User: The target is HDC06929, from Drosophilinae: MFPDLPQKPPRTLRYVEKAFDLVKSKKHVRDVVILNESGHPVMSTMDREDAVQFSGPFQAIRGRLERGMSKIDPTDELLMLRIRTRTNEVLLVPDSKITLLVVQNAHDYFEK

The starting antibody Fv is: VH: EVTLKESGPALVKPTQTLTLTCTFSGFSLASDYWKAGWIRQPPGKALEWLANIHWNDKKKYNPSLKNRLTISKDTSKNQVVLTMTNMDPVDTATYYCARMFLGAYDVWGQGTMVTVSS VL: DIQMTQSPSSLSASVGDRVTITCLASEDILSTLAWYQQKPGKAPKLLIYAAKYLQSGVPSRFSGSGSGTDYTLTISSLQPEDFATYYCQQGYISSLTFGGGTKVEIK

Predicted structure:
């Protein structure tokens, strides 16, 4: 969770753009989806249908993880979820009013 | 460096089926989360999108051409293939394949000119 | 379908001029827009993705702006190699569409 939103509405749009700018500066990024509080895409490099279909499973996983974490320690908070596949990595980063989903290339991280 | 190369016939007769192949070099289609597509351009005219295919075999087609188009992939040959049925002289165009990353076609093939005539 | 209307369809400008090309979408596309340059006999080349982000290797005189339905490509100081046709493209819905193109001619 970002400690402060740098800007308000229309600052929400600028906050989303700043998050996208930060992520896109990474040369491994393949796709980005930013979701609002309701879990709907508000910025995406995917088309609308794909962004919705992509985000659904990860939002469901997030929900199960947050419930499980709350039973273990209700004062704890999920800051990031990282899912590594053979060729790619999916990052989910919750933040106050948005959720950032990133697909990135995993080659450089795990090359032996 | 990633490169794409289209191959297929330069001349097709009306009503015949066109098959075009796009061969990728420097990038493996066995990887996840890639997208690729086909775009055509009639001589002197604008670009027209035809189809996309995704790594997970999701396919999307131009609605006006959907019943004539089939897109597929062969990851063992590192190829994407477009088939277009019932060719007509109005389908004469340069056909491009291209890879899509970050929502845009970032790498294009050189294009292949396909002429449809008797 | 989302229609993309480019203007102007053609323009002439001198080296050093600031050139502006606009692209209007028939509905909000949430900045899911790309700009391409195409020289005669060549494949298109990506300039701008996500409305405003410069593709690697593209000169900084190119910039993109806009949101919602209205988008703009700007060339801050036109160079001789910028003689080309420019296309916008929406990727917001799965039926991708290109603008009609803008031909930039050097005086």
């Amino acid at each position: 969770m970002f400690p402060d939103l740098p800007q308000k509405p229309p600052r929400t749009l600028r906050y989303v753009e700043k998050a996208f700018d930060l992520v896109k500066s990474k040369k491994h990024v393949r796709d980005v989806v930013i979701l609002n509080e309701s879990g709907h895409p508000v910025m995406s490099t995917m088309d609308r249908e794909d962004a919705v279909q992509f985000s659904g499973p990860f939002q469901a996983i997030r929900g199960r993880l947050e419930r499980g974490m709350s039973k273990i320690d209700p004062t704890d908070e999920l800051l990031m979820l990282r899912i590594r596949t053979r060729t790619n990595e999916v990052l989910l980063v919750p933040d106050s009013k948005i959720t950032l989903l990133v697909v990135q290339n995993a080659h450089d991280y795990f090359e032996k | 460096e990633v490169t794409l190369k289209e191959s297929g016939p330069a001349l097709v007769k009306p009503t015949q089926t066109l098959t075009l192949t796009c061969t990728f070099s420097g990038f493996s289609l066995a990887s996840d989360y890639w997208k690729a597509g086909w775009i055509r351009q009639p001589p002197g005219k604008a670009l027209e999108w035809l189809a996309n295919i995704h790594w997970n075999d999701k396919k999307k087609y131009n609605p006006s051409l959907k019943n004539r188009l089939t897109i597929s992939k062969d990851t063992s040959k590192n190829q994407v293939v477009l088939t277009m049925t019932n060719m007509d002289p109005v389908d004469t165009a340069t056909y491009y394949c291209a890879r899509m990353f970050l929502g845009a076609y970032d790498v294009w093939g050189q294009g292949t000119m396909v002429t449809v005539s008797s | 379908d989302i229609q993309m209307t480019q203007s102007p369809s053609s323009l002439s400008a001198s080296v050093g001029d600031r050139v502006t090309i606009t692209c209007l979408a028939s509905e909000d596309i949430l900045s899911t827009l790309a700009w391409y340059q195409q020289k005669p006999g060549k494949a298109p080349k990506l300039l701008i993705y996500a409305a405003k982000y410069l593709q690697s290797g593209v000169p900084s005189r190119f910039s993109g702006s806009g949101s919602g339905t209205d988008y703009t490509l700007t060339i801050s100081s036109l160079q001789p190699e910028d003689f080309a046709t420019y296309y916008c493209q929406q990727g917001y819905i799965s039926s991708l569409t290109f603008g009609g193109g803008t031909k930039v001619e050097i005086k």

What is the site like?

Model: It combines acidic target residues (Asp31, Asp47, Glu49, Asp50), two arginines (Arg30, Arg48), the aromatic Phe20 and accessible backbone around Thr45. All structures and outcomes here are predicted by computation, with none measured in a laboratory. Numbering is sequential along each chain; antibody residues are marked heavy or light, and unmarked ones belong to the target.

User: How does heavy K60I/light I93L do?

Model: It comes out far behind the start, our incumbent, in the prediction. Heavy Lys60 in CDR-H2 forms salt bridges with Asp47 and Asp50, while light Ile93 in CDR-L3 only grazes Asp47 and Arg48. The variant has no reliable placement. Lost charge is a plausible cause, though neither mutation is isolated.

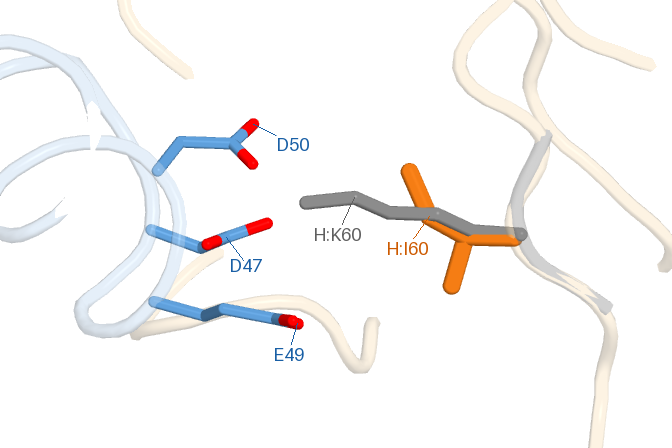
Heavy K60I is overlaid on the earlier pose, with the old side chain gray, the new one orange and target Asp47, Glu49 and Asp50 blue. The close-ups each come from a single predicted structure, whose polar contacts are dashed; a bond that most other predictions lack is treated as absent in the text.

User: What about light Y92S?

Model: This also falls far behind. Light Tyr92 in CDR-L3 rests against Arg48, and their backbones share a hydrogen bond. Serine could make that bond too, yet no dependable pose emerges, suggesting that the ring matters.

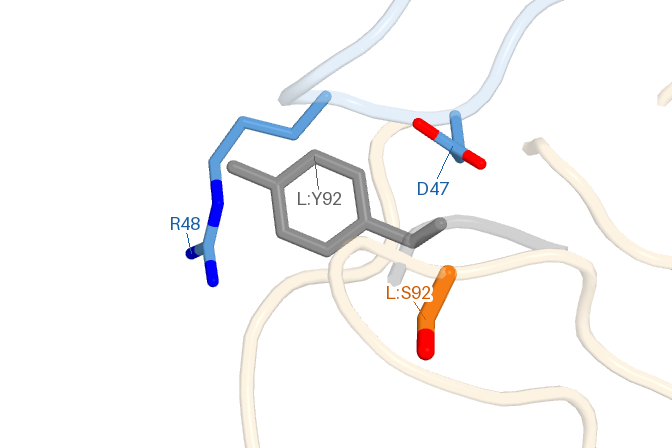
Light Y92S is overlaid on the earlier pose beside target Asp47 and Arg48.

User: And heavy K35V?

Model: The prediction puts it far behind. Heavy Lys35 in CDR-H1 pairs with the charge of Asp31. Short, neutral valine cannot, which probably explains the uncertain docking.

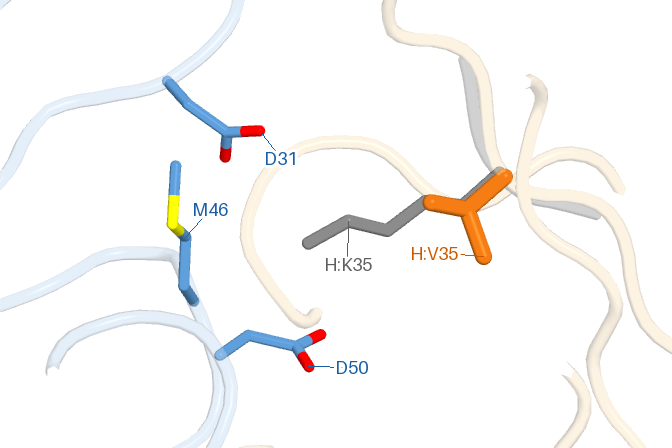
Heavy K35V is overlaid on the earlier pose near target Asp31, Met46 and Asp50.

User: What does heavy L102F do?

Model: It lands far behind. Heavy Leu102 in CDR-H3 lies against Thr45 and bonds backbone to backbone with Arg30. Phenylalanine is also hydrophobic, but its larger, flat ring may fit less well; its contacts here are unresolved.

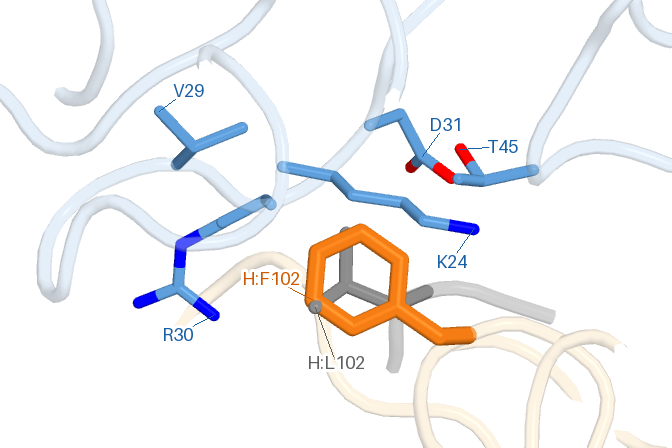
Heavy L102F is shown with target Arg30, Asp31 and Thr45.

User: How about heavy K60Y/light Y92S?

Model: The pair comes out far behind, with no trustworthy pose. It removes both the charge facing Asp47 and Asp50 and the ring against Arg48. Light Y92S alone already causes a large drop, so the heavy mutation's share is unknown.

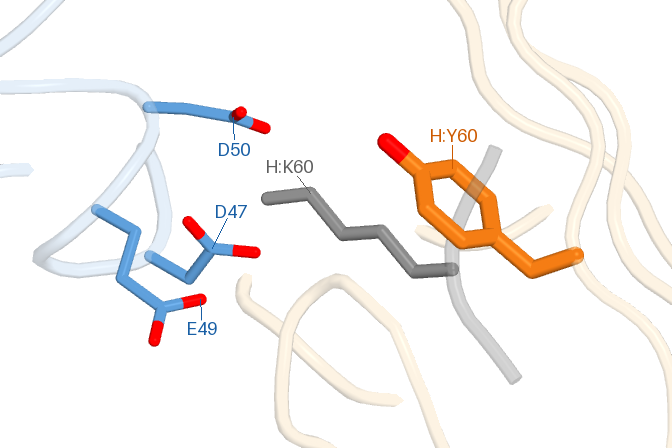
Heavy K60Y is shown with target Asp47, Glu49 and Asp50.

User: And light Y53R/I93S?

Model: This comes out ahead and becomes the incumbent. In CDR-L2, light Tyr53 touches Phe20, Asp21 and Lys24 and hydrogen-bonds to Asp21; arginine keeps only Phe20. Light Ser93 just brushes Asp47. The pose shifts: heavy Tyr33 gains packing and a hydrogen bond with Asp31, and light Glu27 pairs with Arg48, while heavy Tyr33 leaves Asn88 and heavy Phe101 leaves Arg30. The rearrangement may supply the benefit, but neither mutation can be credited alone.

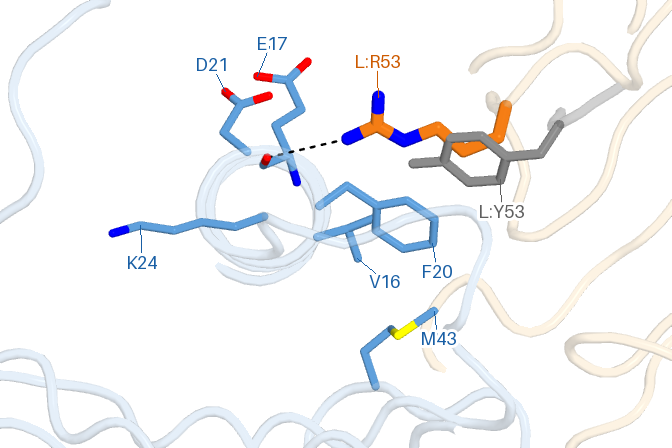
Light Y53R is shown with target Phe20, Asp21 and Lys24.

User: What happens with heavy G103A/light R53K?

Model: It trails far behind the new incumbent and cannot be placed reliably. Heavy Gly103 in CDR-H3 shares a backbone hydrogen bond with Thr45, an approach that an added methyl might obstruct. Lysine may also cover Phe20 less well than the flat end of light Arg53.

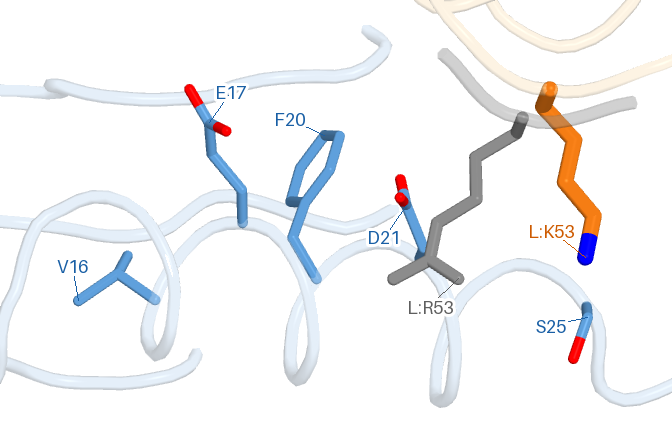
Light R53K is shown with target Glu17, Phe20 and Asp21.

User: And heavy L102F/light Y92T?

Model: That variant is far behind too, its pose uncertain. It replaces the leucine against Thr45 and the ring against Arg48. Both positions are sensitive to single mutations, so either could be responsible.

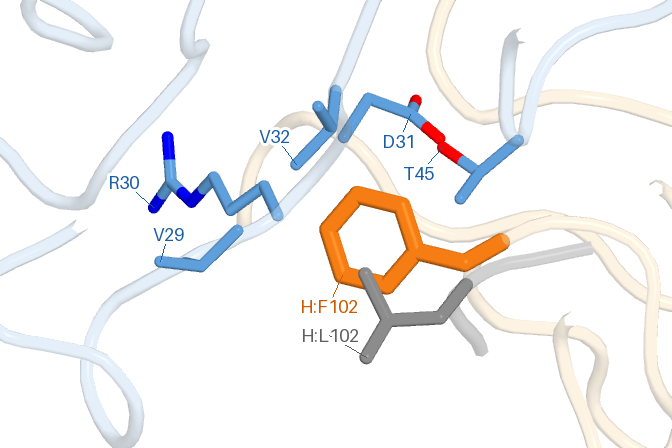
Heavy L102F is overlaid on the earlier pose near target Arg30, Val32 and Thr45.

User: How does heavy K60N/light R53M fare?

Model: It drops far behind in the prediction. Asparagine cannot keep the salt bridges to Asp47 and Asp50, and methionine replaces the arginine on Phe20. With no credible pose and two mutations, charge loss is only a likely explanation.

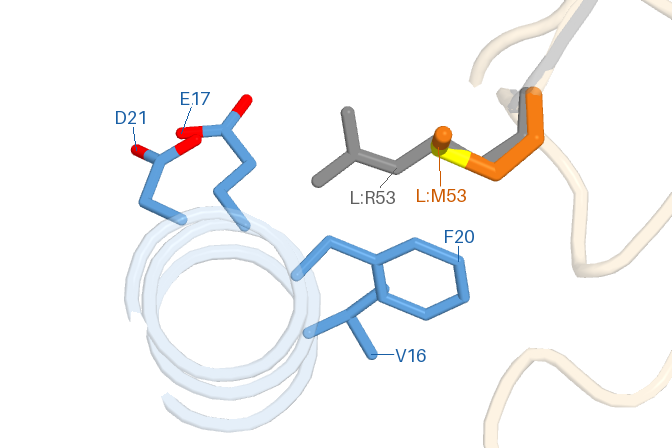
Light R53M is overlaid on the earlier pose near target Glu17, Phe20 and Asp21.

User: What about heavy D32N?

Model: It comes out about level, so the incumbent stays. Heavy Asp32 in CDR-H1 touches Thr87, whereas asparagine finds no lasting partner, suggesting that this contact is dispensable. Elsewhere, heavy Lys58 gains a salt bridge to Glu49 as heavy Lys60 loses its bridge to Asp50.

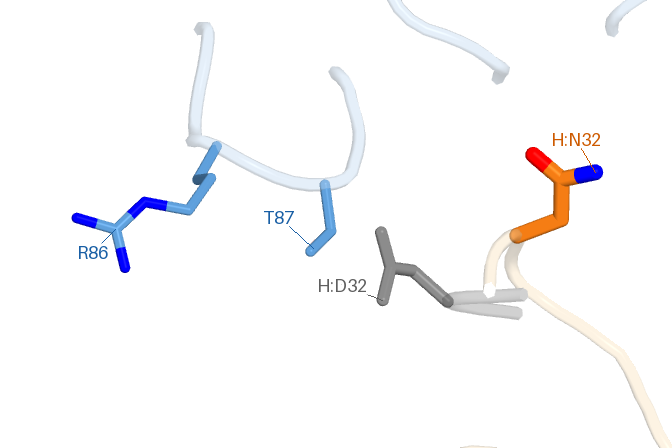
Heavy D32N is shown with target Arg86 and Thr87.

User: And heavy S31T?

Model: The variant moves ahead and is carried forward. Heavy Ser31 in CDR-H1 has no consistent contact, and threonine merely skims Arg86, Thr87 and His107, which explains little. The gain may be indirect: heavy Tyr33 returns to Asn88, heavy Phe101 returns to Arg30, and heavy Leu102 regains its backbone bond to Arg30. Meanwhile, heavy Asp32 loses its packing against Thr87, light Glu27 leaves Arg48 and light Leu30 leaves Val42.

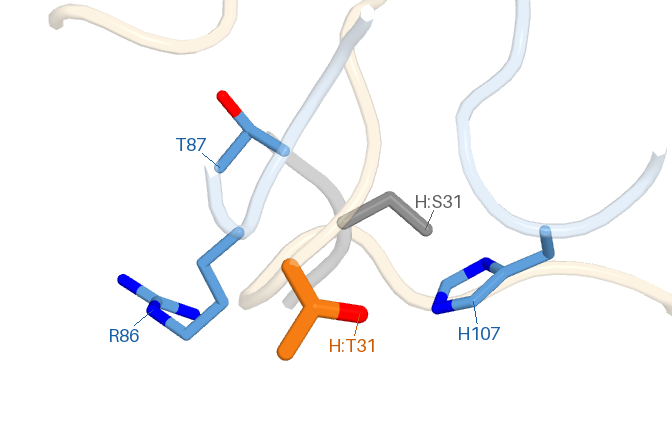
Heavy S31T is shown near target Arg86, Thr87 and His107, with the old binder overlaid on the new pose.

User: What does light T32N do?

Model: It comes out ahead, taking over as incumbent. Light Thr32 in CDR-L1 hydrogen-bonds to the backbone of Ser44. Asparagine bonds to the backbones of Ser44, Thr45 and Met46 and nestles against Ser44 and Thr45. Its amide reaches farther and both donates and accepts hydrogen bonds, which probably suits this stretch. Light Glu27 also regains Arg48, and light Leu30 settles against Pro41 and Val42.

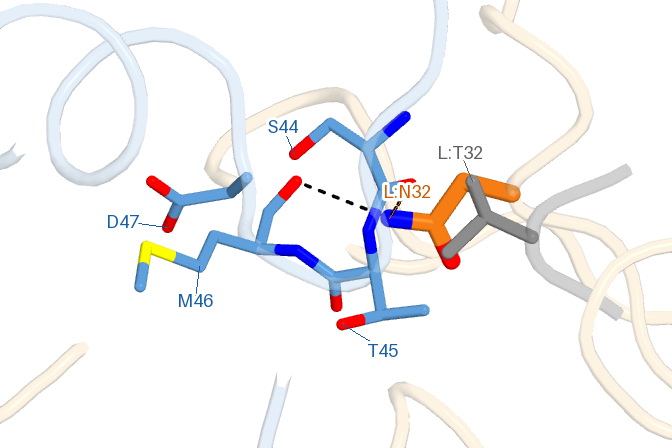
Light T32N is shown with target Ser44, Thr45 and Met46.

User: How about heavy Y33E/L102F?

Model: The prediction places it behind. Heavy Tyr33 in CDR-H1 contacts Arg30, Asp31, Asn88 and Val103, hydrogen-bonding to Arg30 and Asp31. Glutamate trades this for a salt bridge to Arg30 and contact with Asn105. Heavy Phe102 still touches Arg30 and Thr45, but swaps Phe20 and Asp31 for Val29 and Val32 and loses the backbone bond. Heavy Lys60 also loses Asp50, and heavy Phe101 loses Arg30. The new contacts apparently fail to repay these combined losses.

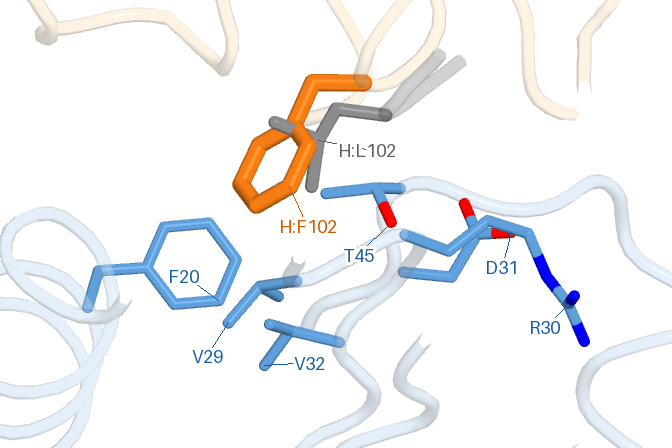
Heavy L102F is shown with target Phe20, Val29, Arg30, Val32 and Thr45.

User: And heavy K60R?

Model: It roughly ties, and lysine stays. Both side chains form salt bridges with Asp47, Glu49 and Asp50, suggesting that charge matters more here than exact shape.

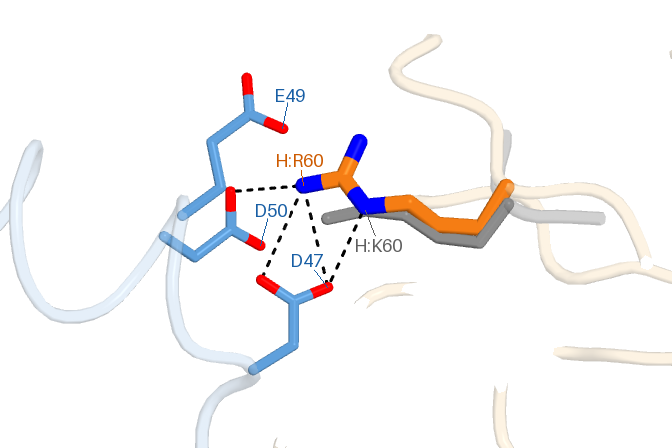
Heavy K60R is shown with target Asp47, Glu49 and Asp50.

User: What about light N32D?

Model: It comes out behind. Asparagine's hydrogen bonds give way to glancing contacts from Ser44 to Asp47, and light Leu30 loses Pro41, Met43 and its backbone bond to Ser44. Aspartate is similar in size but cannot donate to backbone carbonyls, and Asp47 may repel it.

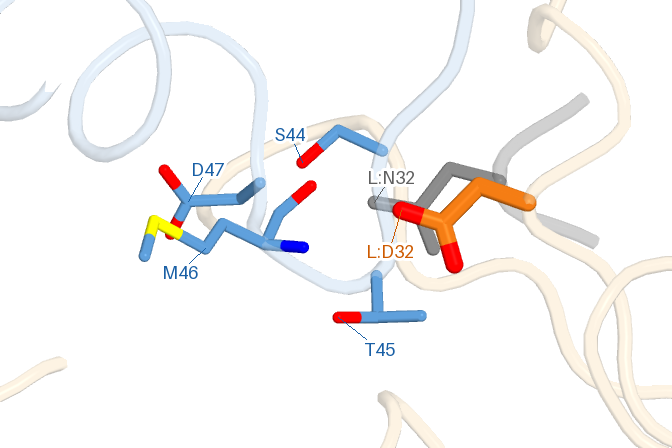
Light N32D is shown with target Ser44, Thr45, Met46 and Asp47.

User: Which design is best overall?

Model: The one carrying heavy S31T and light T32N/Y53R/I93S comes out far ahead of the start, with a confidently predicted interface: VH: EVTLKESGPALVKPTQTLTLTCTFSGFSLATDYWKAGWIRQPPGKALEWLANIHWNDKKKYNPSLKNRLTISKDTSKNQVVLTMTNMDPVDTATYYCARMFLGAYDVWGQGTMVTVSS VL: DIQMTQSPSSLSASVGDRVTITCLASEDILSNLAWYQQKPGKAPKLLIYAAKRLQSGVPSRFSGSGSGTDYTLTISSLQPEDFATYYCQQGYSSSLTFGGGTKVEIK

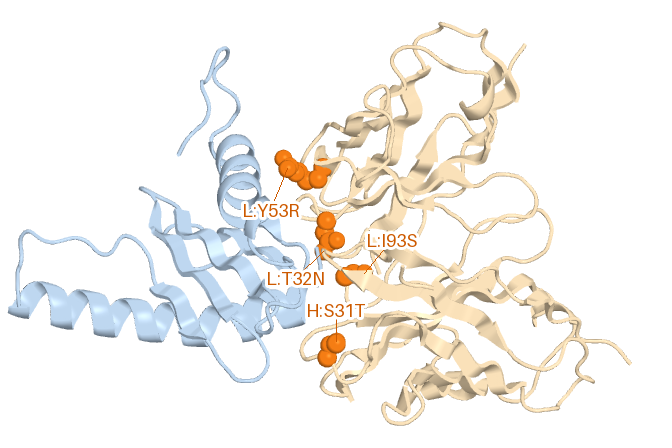
The whole complex shows the target in pale blue, the binder in pale orange and side chains that differ from the start as orange spheres.

User: What does this target want from a binder?

Model: The predictions favor positive charges facing its acids: heavy Lys35 at Asp31, and lysine or arginine at heavy position 60. They favor light Asn32's amide along the backbone from Ser44 to Met46 and light Tyr92's ring against Arg48. Heavy Tyr33 and heavy Leu102 carry the packing around Arg30. Heavy Thr31 helps at the edge, while light Arg53 and light Ser93 are supported only as a pair.

They disfavor removing those heavy-chain charges, shrinking light Tyr92, and placing aspartate at light position 32 or phenylalanine at heavy position 102. Keeping heavy Tyr33 and heavy Gly103 also looks prudent, though that evidence, like the case against neutralizing heavy Lys60, comes only from paired mutations.